# A nanobody interface with an HMA domain

The target was an HMA domain-containing protein from Methanosphaera.

Target sequence: MSEEVFIVEDMMCSACENTITKTLSNNENISNVNVDLETKEVTVEYDESKLDVEEILSSLDNVGFPATIKKKP

Starting nanobody, numbered sequentially along its chain: QLQLVESGGGLVQAGGSLRLSCTASGRTRTMGWFRQGPGKEREFVALINVRVDSTYYADSVKGRFTISRDNAKNTLYLQMNSLKSEDTAVYYCAAIDEYDYERKSYFYWGKGTRVTVSS

Modelled complex:
Amino acid sequence: MSEEVFIVEDMMCSACENTITKTLSNNENISNVNVDLETKEVTVEYDESKLDVEEILSSLDNVGFPATIKKKP
Amino acid sequence: QLQLVESGGGLVQAGGSLRLSCTASGRTRTMGWFRQGPGKEREFVALINVRVDSTYYADSVKGRFTISRDNAKNTLYLQMNSLKSEDTAVYYCAAIDEYDYERKSYFYWGKGTRVTVSS
């Protein structure tokens, strides 16, 4: 299991959070999704042996919430 | 710099309808409506993602308000039906323009248009 944090700038509302959560939670290789509207951060726990970050990015882009990976310090 | 101009606000009786418009001076990615009632914080009303044409609503307005967009005119609409006194607020248009190479998208607000719902 790996954890990645994405920045989703278009997430301006609680309904947007629900769409992002639903979209990502439909993937059986994602075990947890946390969405923070204030920071625009989406934290995803996933099985890195079956799902890569590019697939997560594509899923978000396809529903209108393009994301970038939060850079680590 | 993206400019947003709202119009269509006014005085309406409870149960009535009103249509708000917002014209953008340039290309937008995501557009929406927010409102601020007397003594309240600004709150989300409705959002449209232009690329995938998906819409989102606050629970308080679902079934009564409809967001839409005319791409040819760069104009965002909010059709408000079955208006209630609690819908009284200044309504703001908001938009995100496109990414630039080195920066995040910019978030822009209009000046607002006042809606008053009398009982």

All structures and binding outcomes described here were computed predictions rather than measurements.

## Around the target's G64, F65 and M12

In the N49K, Y56Q design, predicted binding was weaker than in the starting nanobody, the first baseline. The binder's N49, in CDR2, had rested against the target's G64 and hydrogen-bonded to its backbone, while Y56, just past that loop, had covered the target's A15, T19 and F65. The variant could not be placed reliably on the target. Either a partly buried charge or the loss of an aromatic ring could have been responsible.

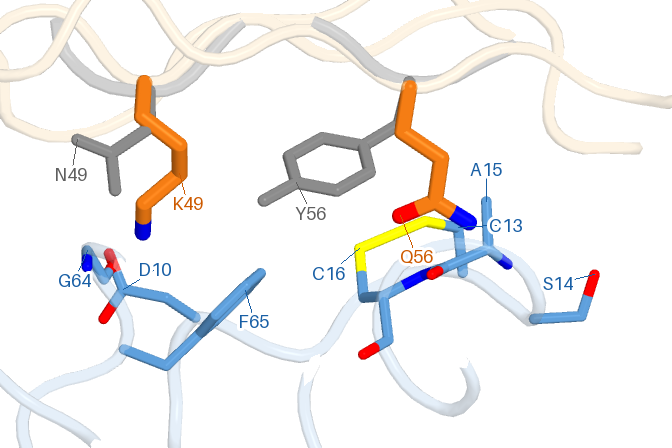
Y56Q and N49K are laid onto the baseline pose near the target's A15, G64 and F65, with old side chains gray, new ones orange and target residues blue. The close-ups each come from a single predicted structure, whose polar contacts are dashed; the discussion ignores those that don't recur across predictions.

Next, K104V and F107Y were examined in CDR3. Predicted binding was essentially unaffected, and neither was kept. V104 lay against the target's E9, as the lysine had, and added a hydrogen bond to it through its own backbone. Y107 preserved the phenylalanine's contact with the target's M12, reached its K40, and hydrogen-bonded to both K40 and the E9 backbone. These bonds may only have repaid the cost of removing water from the polar groups.

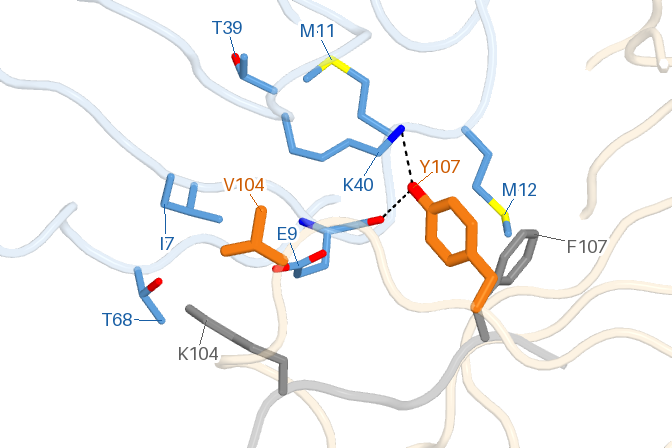
F107Y and K104V are shown with the target's E9, M12 and K40.

In the N49S, F107W design, the binder's modelled hold on the target was weaker. No dependable complex emerged, so the explanation is tentative. Serine may have been too short to reproduce the contacts of N49 with the target's G64, or tryptophan too bulky for the spot where F107 had met the target's M12.

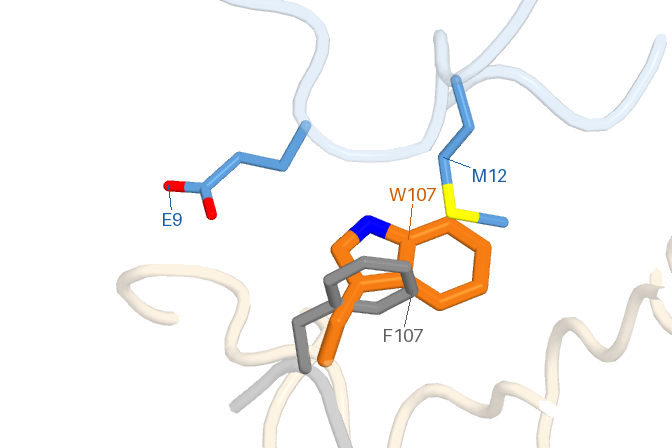
F107W is overlaid on the baseline pose beside the target's E9 and M12.

With N49L and K104R, the predicted association was far stronger, and this design became the baseline. L49 gave up the hydrogen bond to the target's G64 but nestled against both G64 and F65, and the binder's Y56 gained a hydrogen bond to the target's T19. R104 had no lasting partner, whereas the lysine had touched the target's E9. A nonpolar leucine beside an aromatic ring is the more plausible source of the gain, although neither mutation was tested alone.

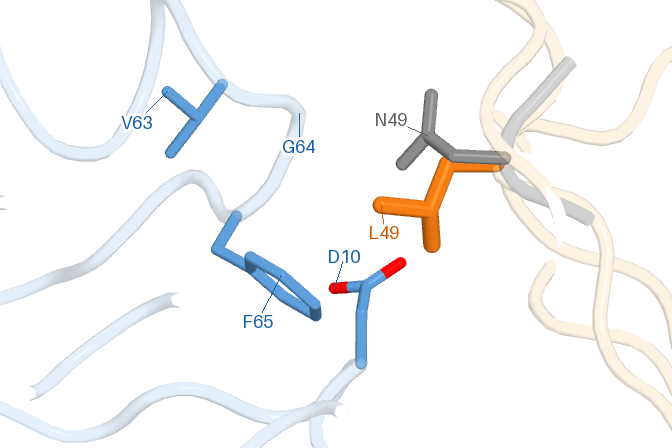
N49L is shown with the target's D10, V63, G64 and F65.

## CDR2 and its neighbouring loops

The next design carried S54I in CDR2 and Y106E in CDR3. The pair greatly diminished computed binding and was dropped. Neither original residue had engaged the target consistently. E106 did not either, and I54 only grazed the target's V63, so the contacts did not explain a loss this large.

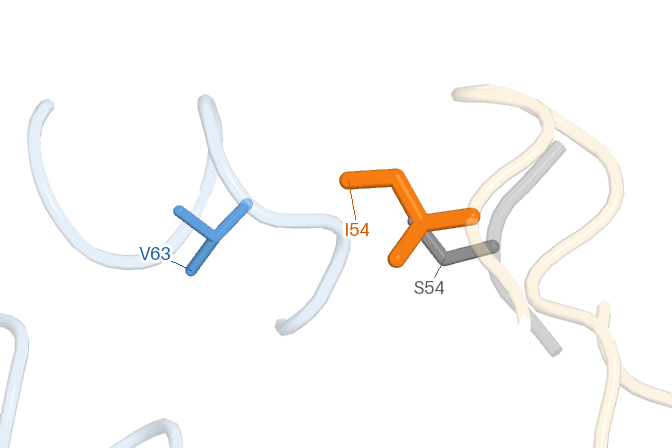
S54I appears beside the target's V63.

In the L49N, I96V design, the predicted grip was far weaker, and the binding geometry became uncertain. The first mutation removed the leucine that had lain on the target's G64 and F65. The second shortened I96, at the start of CDR3, which had leaned on the target's E9 and D10. Both reduced the binder's nonpolar surface, so poorer packing was a reasonable inference.

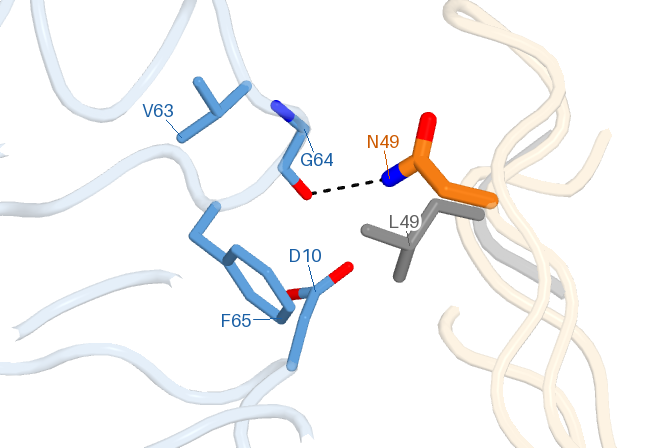
L49N is shown among the target's D10, V63, G64 and F65.

With R29K and Y56E, modelled binding was far weaker than in the baseline. R29, in CDR1, had formed a salt bridge with the target's D10 and touched its P66. Y56 had spread over the target's C13, A15, C16, T19 and F65, with a hydrogen bond to T19. The variant gave no trustworthy arrangement to inspect. Lysine keeps the charge but lacks arginine's broad guanidinium group, and glutamate probably suited this largely nonpolar patch poorly.

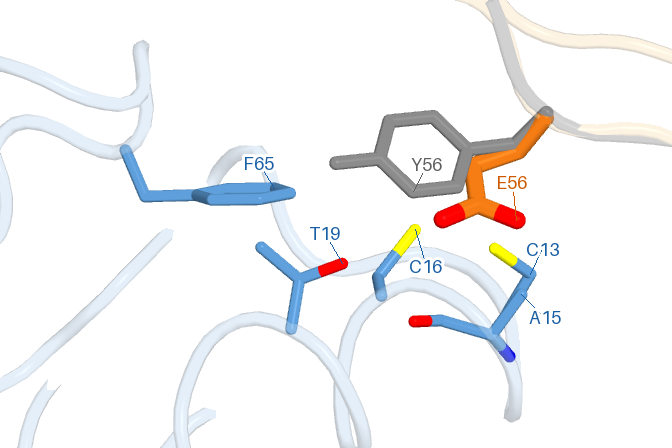
Y56E is superimposed on the baseline pose with the target's C13, A15, C16, T19 and F65.

L49V and S105Y were then examined. They sharply reduced predicted binding and left the nanobody's placement unresolved. Valine is hydrophobic, but it is shorter than leucine and branches closer to the backbone, so it may not have reached across the target's G64 and F65. In CDR3, S105 had only brushed the target's E9, and a tyrosine there may have crowded the loop.

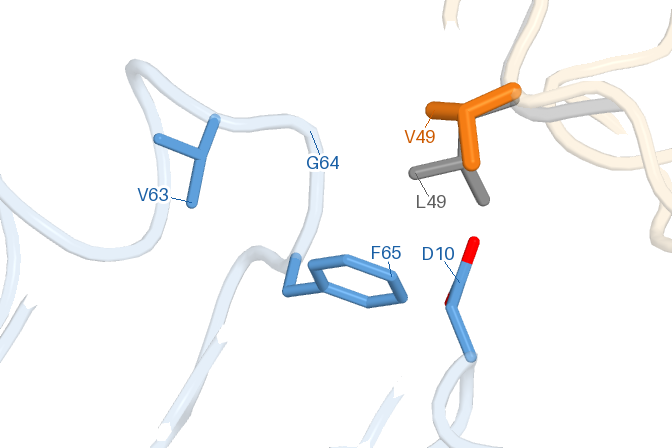
L49V is drawn with the target's D10, V63, G64 and F65.

## Along the target's E9, D10 and M12

In the S105P, F107T design, the binder's predicted hold was stronger, and both mutations entered the baseline. P105 sat more fully against the target's E9 than serine had, while T107 traded the ring's packing on the target's M12 for glancing contact with E9 and M12. Nearby, the backbone of the binder's R103 gained a hydrogen bond to the target's T68. R103 also bonded to the backbone of the target's I69, and R104 met the target's I7. A rigid proline and a smaller residue at 107 may together have repositioned CDR3.

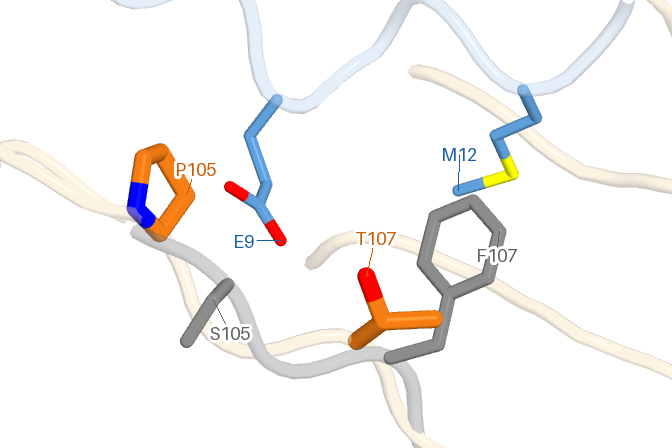
F107T and S105P are shown beside the target's E9 and M12.

With I96E and P105Y, the computed interaction was far weaker than in this new baseline, and no convincing complex was obtained. I96 had fitted against the target's E9, D10 and M12, so a glutamate there would probably have been repelled by the two acids. P105Y also removed the proline that had touched the target's E9, along with its restraint on the loop.

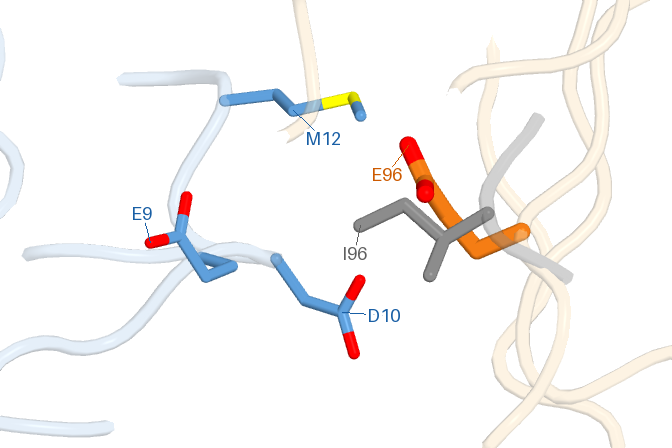
I96E is shown with the target's E9, D10 and M12.

The following design combined T30N in CDR1 with R51I in CDR2. Expected binding fell steeply, and the partners had no well-defined orientation. T30 had pressed against the target's D10 and hydrogen-bonded to it. R51 had held the target's D61 through a salt bridge, packing and a hydrogen bond to its backbone. An isoleucine side chain can supply neither polar interaction, and asparagine may have presented its donor at an unsuitable distance from D10.

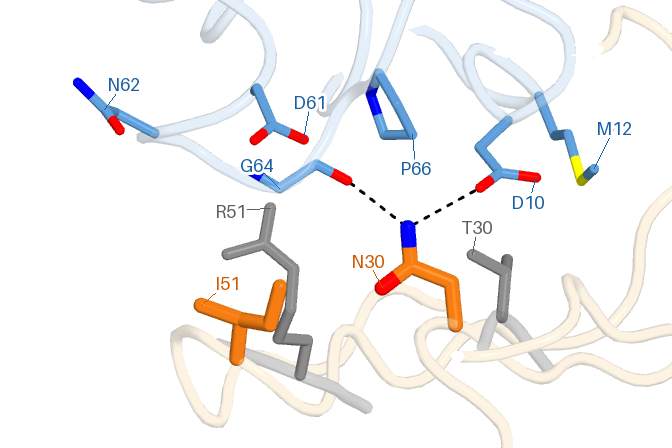
T30N and R51I appear with target residues including D10, D61 and P66.

In the S54I, T107F design, the modelled hold was far weaker. I54 again skimmed the target's V63, where serine had made no regular contact. F107 regained its packing on the target's M12, and R104 touched the target's E9. However, R103 lost its hydrogen bonds to the target's T68 and I69, and R104 left the target's I7. The ring may have improved one local contact at the expense of the wider loop, but S54I had now appeared in two poor designs and could also have contributed.

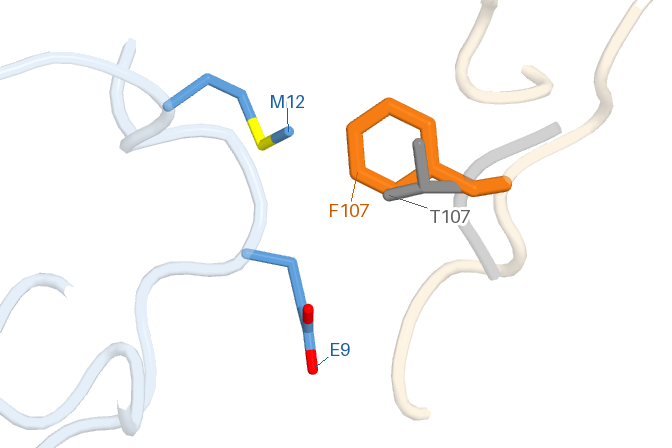
T107F is drawn next to the target's E9 and M12.

## The target's A15 helix and T68 strand

With L49M and Y56W, predicted binding was far weaker than in the baseline. M49 covered the target's G64 and F65, as leucine had. W56 lay on the target's C13, A15, T19 and F65, but lacked the tyrosine's contact with C16 and its hydrogen bond to T19. CDR3 also changed: R103 lost its bond to the target's I69 backbone, and R104 lost both its packing on the target's I7 and a bond to the T39 backbone. The new side chains may have shifted how the whole nanobody sat.

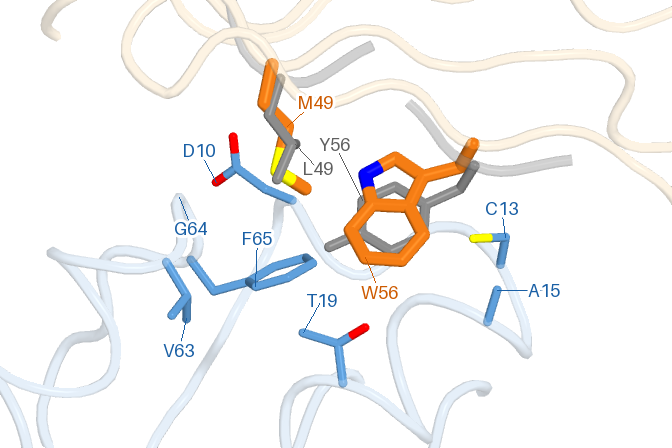
Y56W and L49M are shown with the target's C13, A15, T19, G64 and F65.

S54R and R103K were examined next. They enhanced predicted binding and were carried forward. Unlike serine, R54 reached the target's T19, though only faintly. K103 retained the backbone hydrogen bond to the target's T68 and bonded to the backbone of K70 instead of I69. The arginine had sat close to the target's positively charged K71, an encounter no longer seen with lysine. Reduced repulsion may have helped, but its effect could not be separated from that of S54R.

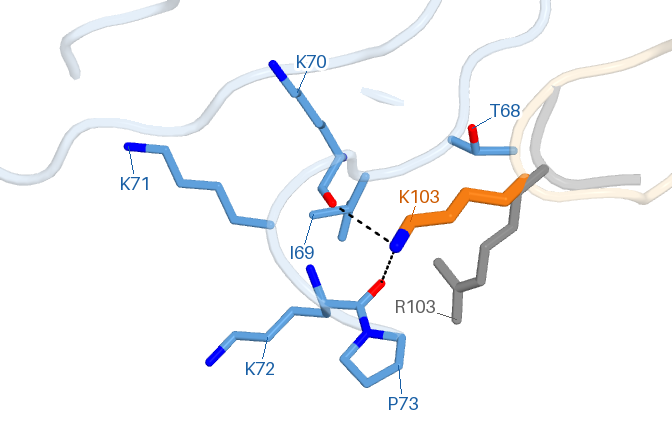
R103K is shown alongside the target's T68, I69, K70 and K71.

## The target's acidic residues and F65 patch

In the R51Y, P105Y design, the binder's expected grip was far weaker than in the updated baseline, with no reliable binding mode. A neutral tyrosine could not replace the salt bridge between R51 and the target's D61. Position 105 again lost the proline that had rested on the target's E9. Every design with Y105 fared badly, which suggests a poor fit, although each carried a second mutation.

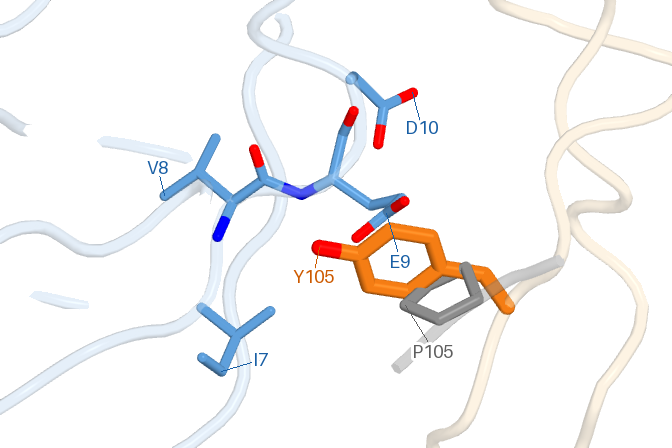
P105Y is laid onto the baseline pose near the target's I7, V8, E9 and D10.

With L49N and I96E, the predicted association was far weaker, and the model did not settle on a credible complex. Polar groups replaced the leucine on the target's G64 and F65 and the isoleucine on its E9, D10 and M12. Each mutation had already accompanied a large loss, consistent with both sites preferring nonpolar packing.

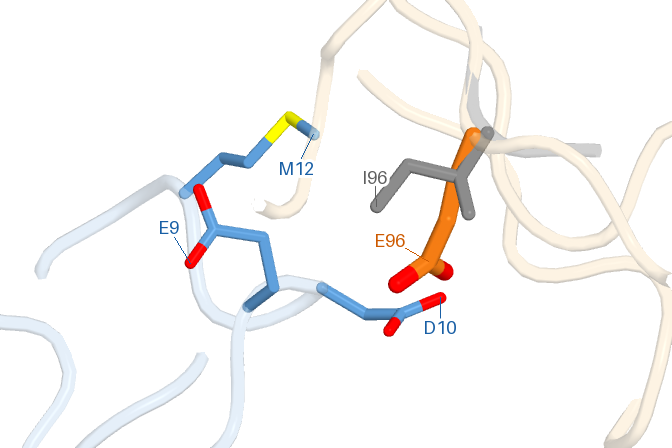
I96E is overlaid on the baseline pose with the target's E9, D10 and M12.

T30K and Y56L were also examined together. They greatly diminished modelled binding, and the new contacts could not be established. Lysine might seem a natural partner for the target's D10, but it was probably too long to copy the close hydrogen bond of T30. Leucine lacked both the flat ring that Y56 had laid over the target's C13, A15, C16 and F65 and a hydroxyl for bonding to T19.

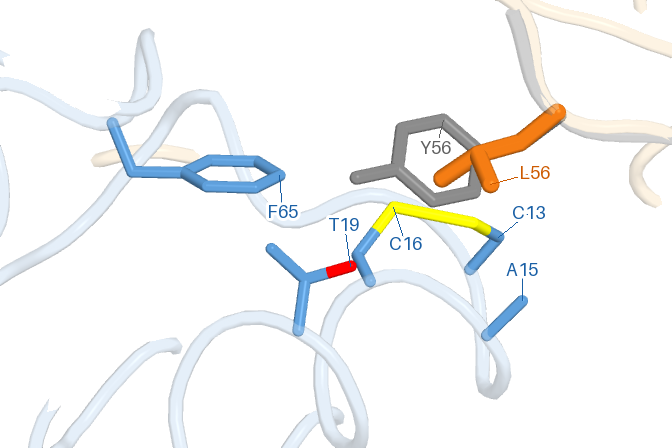
Y56L is superimposed on the baseline pose beside the target's C13, A15, C16, T19 and F65.

## The interface as a whole

The best design carried N49L, S54R, R103K, K104R, S105P and F107T. Its interface was modelled with confidence, and its predicted binding was far stronger than that of the starting nanobody.

Final sequence: QLQLVESGGGLVQAGGSLRLSCTASGRTRTMGWFRQGPGKEREFVALILVRVDRTYYADSVKGRFTISRDNAKNTLYLQMNSLKSEDTAVYYCAAIDEYDYEKRPYTYWGKGTRVTVSS

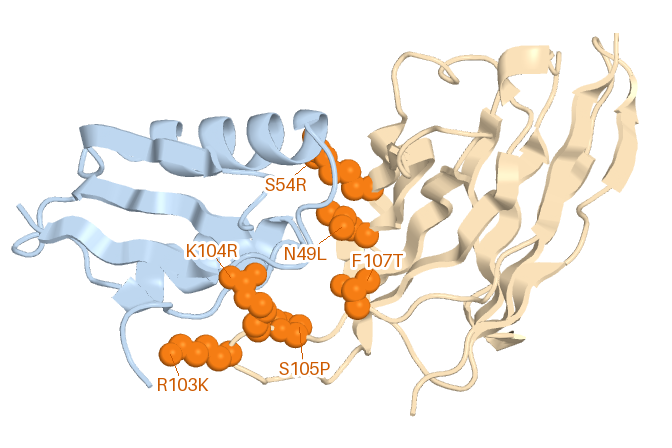
The final complex is shown with the target pale blue, the binder pale orange and side chains that differ from the start as orange spheres.

The predictions favored closely fitted packing around the target's F65, supplied by a leucine at binder position 49 and a tyrosine at 56 that also hydrogen-bonded to the target's T19. They favored R29 and a small hydrogen-bonding T30 facing the target's D10, and R51 facing its D61. The binder's F34, F44, L47 and V52 added nonpolar contacts with the target's M12, C13, V63 and G64, but were never varied.

In CDR3, the preferred combination placed nonpolar I96 against the target's E9, D10 and M12, with proline at 105 and a small threonine at 107. In that setting, K103 hydrogen-bonded along the target's T68 strand, and R104 formed a salt bridge with the target's E9 while also reaching its I7 and T39.

Because mutations came in pairs, these individual preferences remain inferences. With that caution, the predictions argued against an acid at 96, tyrosine at 105, isoleucine at 54, loss of the positive charge at 51, and replacement of L49 or Y56, even by chemically similar residues.